Sequence changes in a minibinder against a polymerase beta nucleotidyltransferase domain

The target was a polymerase beta nucleotidyltransferase domain-containing protein from Bacteroidota.

Target sequence: MQLLQTHINQLTQACRAHQVEELYAFGSILTDKFTDESDVDLIVSIEANDPMDYAEHYFELKFEIERILDRGIDLLEAKAVKNPLFEKVVNQEKRVVYAKENKRVA

Starting binder sequence: DLKRIIKELKKFVKREAKYSGGDPDAYHITFYYDKNGTPDLLYYILEYLKEKVKKNKKAAALVQKIINEINKGKMTFKEYDERLDEVEELIEKQ

Predicted structure:
């Protein structure tokens, strides 16, 4: 989690630039198993009306975060978290990195 | 970059196998749809790849075949990886 906090301003700007509603961290970065060789596991929800715009934001966000963190990331879309085993792991362990203000109140 | 898109699509295989706890050869890839019929990111990225390679008709047809096989529940994780390697080869040779 320390790596994400070190770069939180850049990560926040990247999320705003790509219409991110929420970004979560999960997996090894939340544990003592995280190493300099570990990929960073993230989950994203992106607000887009068109599938091609969604895909473009997804890849641009992924590539930008990889540049910010200087390492590979696994960027999952929140809707894909429906596999029962995968969903259980993610929901038990995830931590908020970014959330758009007033998303759930509006 | 098409190579980075293909690399991300291949990573999906590893994530699914990792959280399923099983043999990748024994599991089949599927699309997940929400209550409104909206598919998950895997579907969107495959359609995005198909659009990006549309001028290479062989590559586009292969991507469409991948989509169709996943919808039929007939694509294993190993086959998916191999098919994506073929797409990459077709793009490089043009």
């Amino acid at each position: 989690m320390q790596l994400l906090q070190t770069h939180i301003n850049q990560l926040t700007q990247a999320c705003r630039a790509h219409q991110v509603e929420e970004l979560y961290a999960f997996g090894s970065i939340l544990t003592d198993k995280f190493t300099d060789e570990s990929d960073v596991d993230l989950i994203v929800s992106i607000e887009a009306n068109d599938p091609m715009d969604y895909a473009e934001h997804y890849f641009e966000l992924k590539f930008e975060i990889e540049r910010i963190l200087d390492r590979g990331i696994d960027l999952l879309e929140a809707k894909a978290v429906k596999n029962p085993l995968f969903e259980k792991v993610v929901n038990q362990e995830k931590r908020v990195v970014y959330a758009k203000e007033n998303k759930r109140v509006a | 970059d098409l190579k980075r898109i293909i690399k991300e699509l291949k990573k999906f295989v590893k994530r699914e196998a990792k959280y399923s706890g099983g043999d990748p050869d024994a599991y089949h890839i599927t699309f997940y749809y929400d209550k409104n019929g909206t598919p998950d990111l895997l579907y969107y990225i495959l359609e995005y790849l198909k659009e990006k390679v549309k001028k290479n008709k062989k590559a586009a047809a292969l991507v469409q075949k991948i989509i169709n096989e996943i919808n039929k529940g007939k694509m294993t994780f190993k086959e998916y990886d191999e098919r994506l390697d073929e797409v990459e080869e077709l793009i490089e040779k043009q």

All structures and binding outcomes were predicted computationally, and none was measured.

Step 1 introduced Y19F/L41E. Binder Y19, in helix 1, lay against target F26 and F86; binder L41, in helix 2, touched target Y54, Y58 and E77. Compared with the starting design, the variant showed a predicted loss of affinity and was dropped. It could not be placed reliably, but a carboxylate beside target E77 may have been repelled.

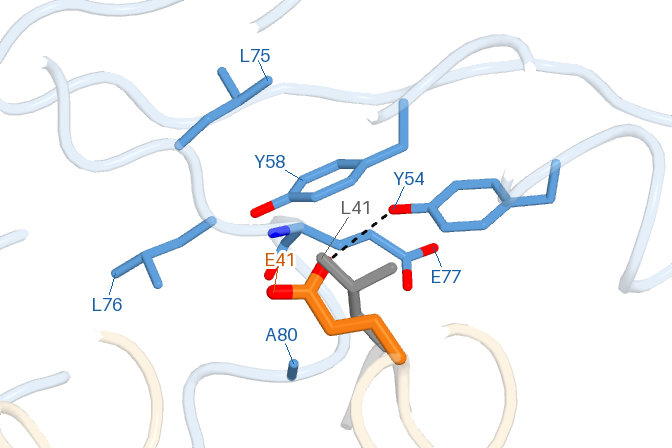
L41E near target Y54, Y58 and E77, with the old side chain gray, the new one orange and target residues blue. These views use one predicted model apiece and draw its polar contacts as dashes; a bond that most other predictions lack is treated as absent in the text.

Step 2 introduced D1S/L41Y/I45L. Binder D1 had no stable contact, while I45, like L41, touched target Y58 and also met F59. The variant looked like a better binder in the model and became the working design. Y41 contacted target Y54, E77 and K79, and L45 added target Y54 and A55. Fuller packing probably helped, although no change was isolated.

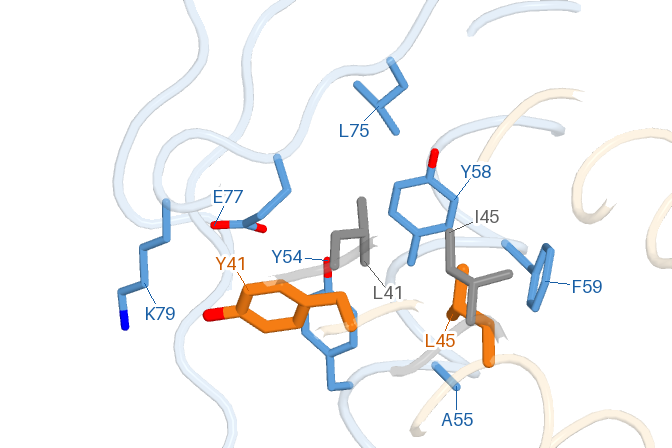
L41Y/I45L with target Y54, A55, Y58, F59, E77 and K79.

Step 3 tested R4L/Y19I/Y44F. Binder R4 touched target F63 and paired with E66, Y19 lay against target L76 and F86, and Y44 met target P51 and Y54. The variant was predicted to bind far more weakly than the working design and was dropped. No dependable binding geometry emerged, leaving the cause unresolved.

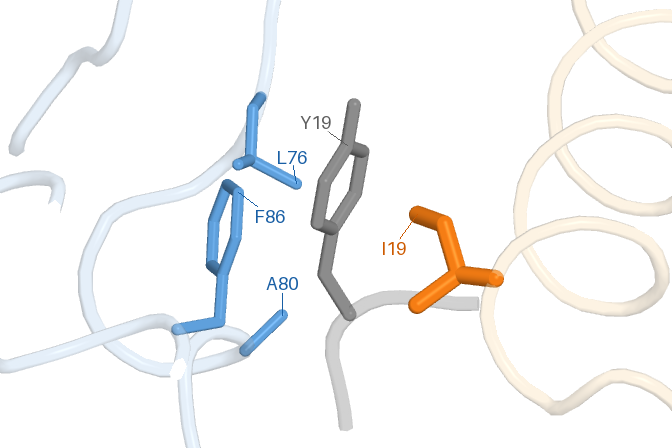
Y19I overlaid on the earlier design's pose, with target L76, A80 and F86.

Step 4 tested R4Q/E8Q/Y48F. Binder R4 and E8 formed salt bridges with target E66 and K62, respectively, and Y48 covered target M52, A55, E56 and F59. Predicted affinity fell relative to the working design, which was retained. The binder shifted; F48 kept its partners and Q8 made hydrogen bonds, but both salt bridges disappeared. Losing the pairing with target E66 may have contributed.

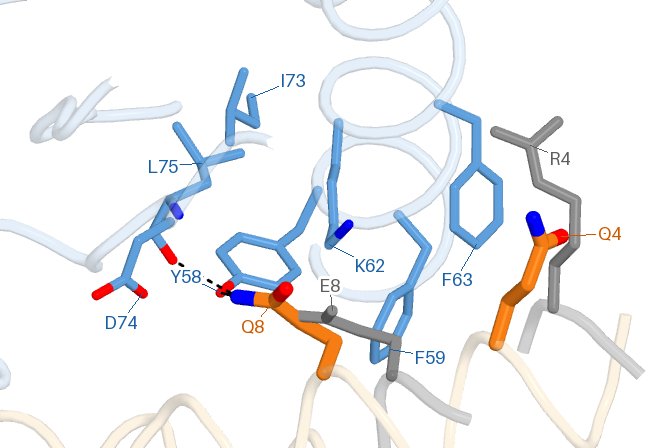
R4Q/E8Q with target Y58, F59, K62, F63 and L75.

Step 5 introduced E8A, removing a glutamate bonded to target Y58 and K62. The variant looked like a better binder in the model and became the working design. A8 sat against target F59 and K62, and the binder shifted so that F12 reached target E77 and A80 and K11 paired with target D39. The small, helix-favoring alanine probably let helix 1 settle more comfortably.

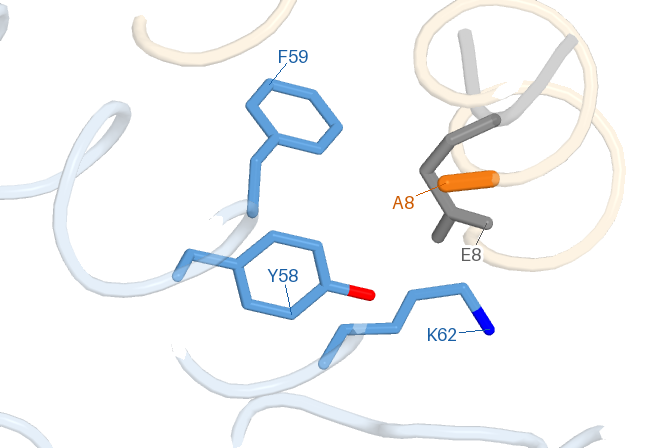
E8A with target Y58, F59 and K62.

Step 6 tested K11R, replacing the lysine paired with target D39. The variant was predicted to be about equally effective and was not kept. R11 bridged both target D39 and D74, suggesting that a further ion pair here added little.

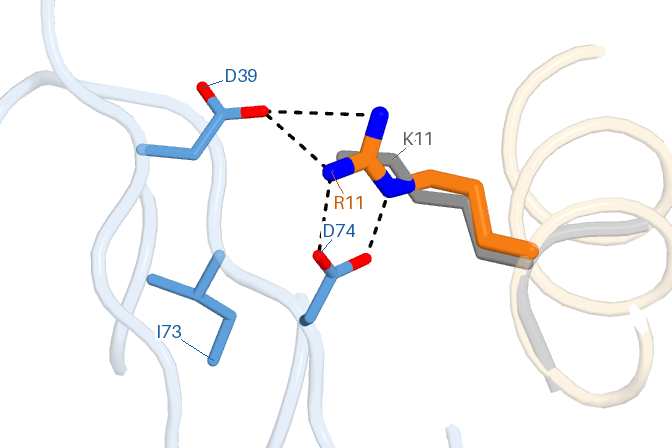
K11R with target D39, I73 and D74.

Step 7 tested Y44F/Y48V. Binder Y44 touched target P51 and Y54, and Y48 covered target M52, A55, E56 and F59. The variant showed a computed loss of affinity and was dropped. F44 exchanged target Y54 for M52, which V48 no longer reached. Valine may have covered this target helix less well than an aromatic ring.

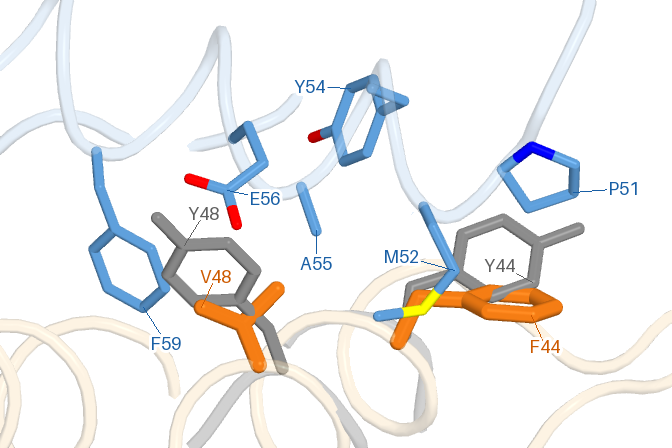
Y44F/Y48V with target P51, M52, Y54, A55, E56 and F59.

Step 8 introduced E16K, replacing a glutamate hydrogen-bonded to the backbone of target K82 and N83. The variant looked like a worse binder in the model and was discarded. K16 found no stable partner, and binder F12 lost target E77 and A80. A positive charge near target K82 may have been unfavorable.

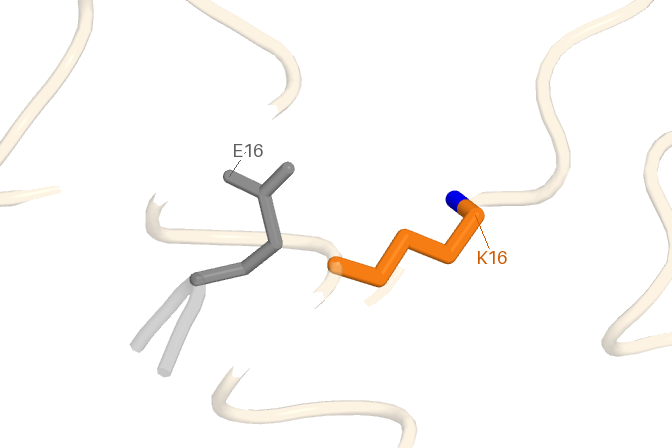
E16K with the old binder overlaid on the new pose and no target residue near enough to draw.

Step 9 tested L45M, at the leucine nestled among target Y54, A55, Y58 and F59. The variant was a weaker predicted binder and was dropped. M45 retained only target Y58 and F59, suggesting that branched leucine filled this hydrophobic site better than flexible methionine.

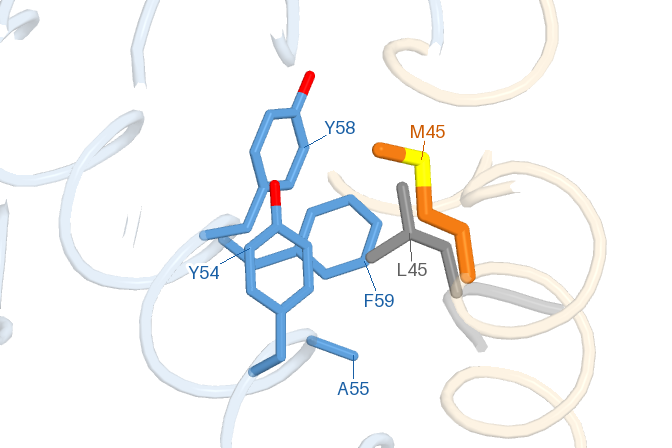
L45M with target Y54, A55, Y58 and F59.

Step 10 tested E16I/Y41F. Binder E16 bonded to target K82 and N83, and Y41 touched target Y54, E77, K79 and A80. Predicted affinity was essentially unchanged, and the working design stood. I16 only grazed the target, while F41 met target Y54, Y58 and E77. The glutamate and the tyrosine hydroxyl seemed dispensable, although opposing effects could have cancelled.

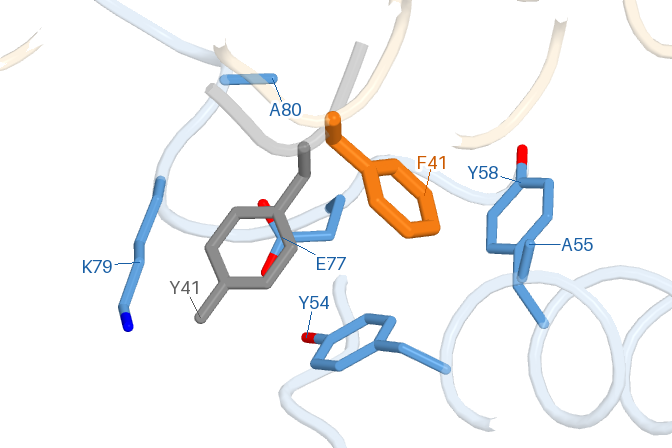
Y41F with target Y54, Y58, E77, K79 and A80.

Step 11 introduced Q64E in binder helix 3, at a position without stable target contact. The modelled variant looked neither better nor worse and was not kept. E64 likewise had no partner, which probably explained the result.

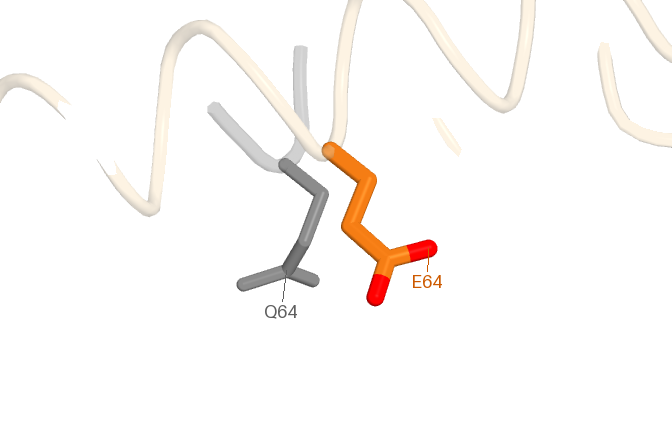
Q64E, with no target residue near enough to draw.

Step 12 tested E16T/Y19E/Y41K. Binder E16 bonded to target K82 and N83, Y19 met target N83 and F86, and Y41 touched target Y54, E77, K79 and A80. The variant was predicted to bind about equally well and was set aside. T16 lost contact, but E19 preserved both partners and K41 lay against target Y54 and E77. Their methylene groups may have partly replaced the rings.

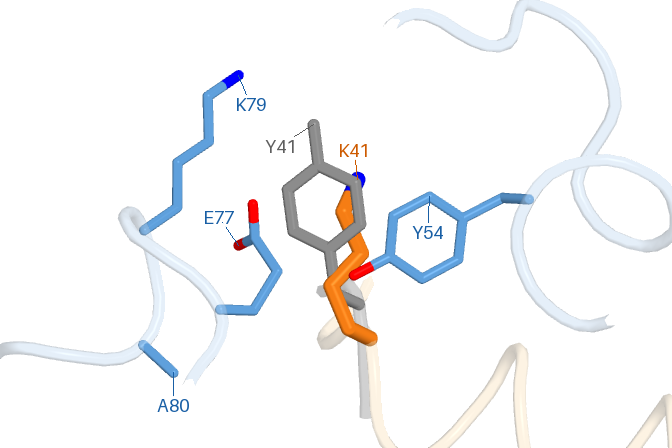
Y41K with target Y54, E77, K79 and A80.

Step 13 tested Y19K/L45F. Binder Y19 met target N83 and F86, and L45 sat among target Y54, A55, Y58 and F59. The variant lost predicted affinity and was dropped. K19 scarcely reached target F86, F45 exchanged target Y54 for E77, and binder F12 lost target Y58, E77 and A80. The bulkier F45 may have displaced F12, though K19 could also have contributed.

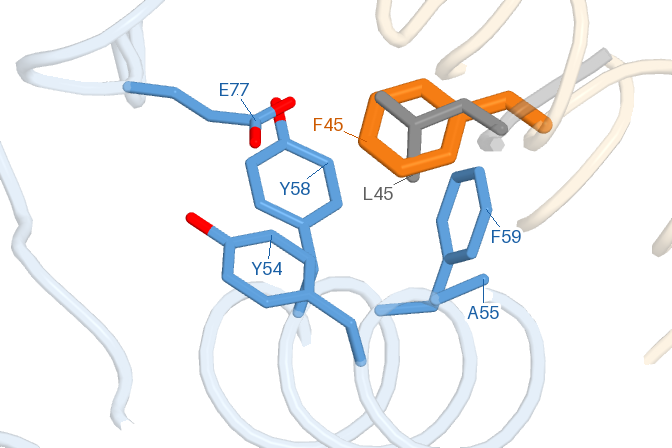
L45F with target Y54, A55, Y58, F59 and E77.

Step 14 introduced E47Y, where the glutamate only brushed target M52. In the model the variant looked no better or worse, and it was not kept. Y47 rested on target M52, a contact perhaps too peripheral to matter.

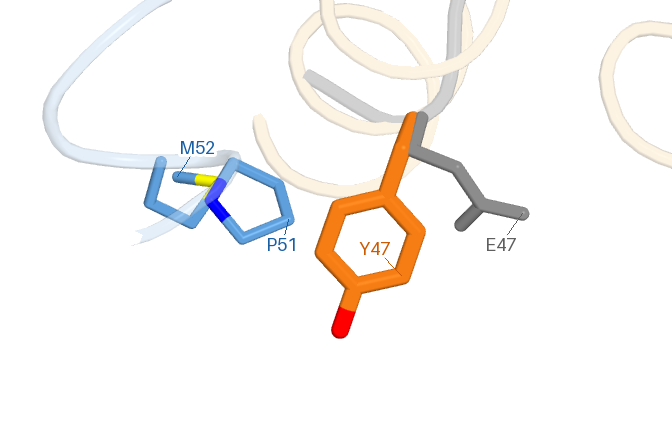
E47Y with target P51 and M52.

Step 15 tested E16V/Y44A. Binder E16 bonded to target K82 and N83, and Y44 touched target P51 and Y54. The variant was a stronger predicted binder and became the working design. V16 met target A80, A44 retained target P51, and binder Y19 gained target F26 and L76. Smaller nonpolar side chains may have allowed a closer fit, but their contributions were not separated.

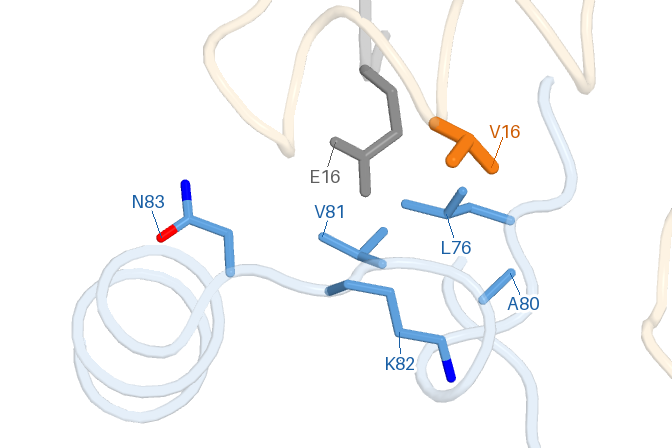
E16V with target L76, A80, V81, K82 and N83.

Step 16 introduced Y41N, replacing the ring that spanned target Y54, E77, K79 and A80. The variant showed lower computed affinity and was discarded. N41 kept target Y54 and hydrogen-bonded to E77 but lost K79 and A80. Since F41 and K41 had also lost those contacts in tolerated combinations, asparagine may simply have offered too little nonpolar surface.

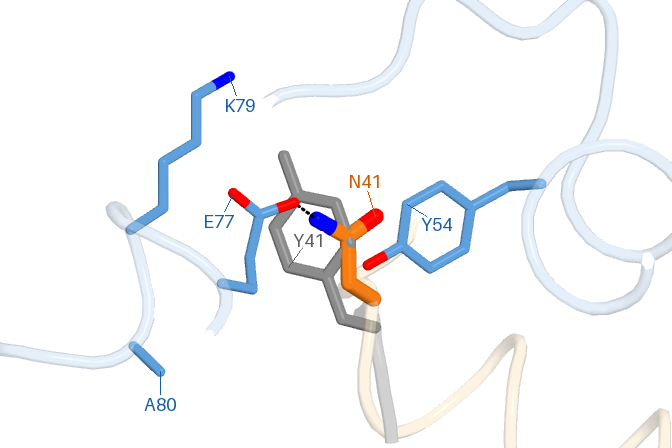
Y41N with target Y54, E77, K79 and A80.

Step 17 tested R15L, replacing an arginine salt-bridged to target D41 and D74. The variant looked like a better binder in the model and became the working design. L15 lay against target D74 without either bridge, and binder K11 lost its pairing with target D39. These contacts did not explain the gain, although leucine may be less costly to bury than arginine.

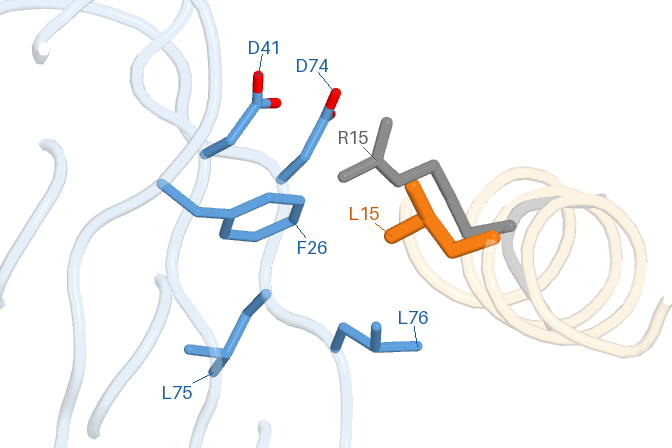
R15L with target F26, D41, D74 and L76.

Step 18 tested S20N/E69K. Binder S20, in a loop, skimmed target V81, K82 and N83, while E69, in helix 3, had no stable contact. The variant was predicted to be about as effective as the working design and was not kept. K69 found no partner, and N20 hydrogen-bonded to the backbone of target A80, K82 and N83. Binder Y19 gained target V90 but lost V81, N83 and F86, possibly offsetting those bonds.

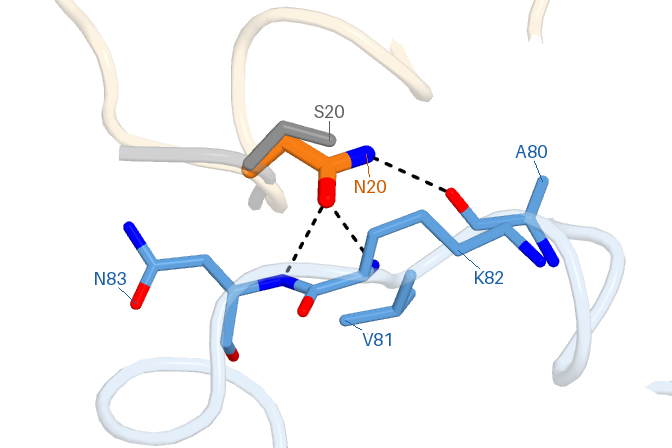
S20N with target A80, V81, K82 and N83.

The best design overall came from step 17 and carried D1S/E8A/R15L/E16V/L41Y/Y44A/I45L. It was predicted to bind far better than the starting design, with a confidently modelled interface.

Final binder sequence: SLKRIIKALKKFVKLVAKYSGGDPDAYHITFYYDKNGTPDYLYALLEYLKEKVKKNKKAAALVQKIINEINKGKMTFKEYDERLDEVEELIEKQ

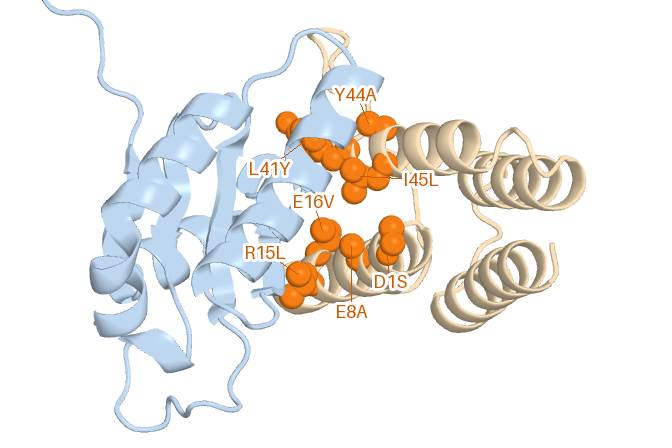
The final complex, with the target pale blue, the binder pale orange and side chains that differ from the start as orange spheres.

Overall, the predictions favored a largely nonpolar face on two binder helices. On helix 2, this meant leucine at 45 among target Y54, A55, Y58 and F59, a large side chain such as tyrosine at 41 against target Y54 and E77, and retention of Y48 over target M52 and F59; alanine sufficed at 44. On helix 1, they favored alanine at 8, leucine at 15 and, alongside A44, valine at 16. Binder F12 lay against target Y58 and E77, and Y19 against target F26, L76, V81 and F86, while R4 and K11 supplied salt bridges to target E66 and D74.

The predictions disfavored lysine at binder position 16, asparagine at 41 and methionine at 45. Evidence against replacing R4 or Y48, or introducing E41 or F45, came only from combined changes, as did the mixed results for replacing Y19. Extra salt bridges, hydrogen bonds and peripheral contacts did not reliably improve predicted binding.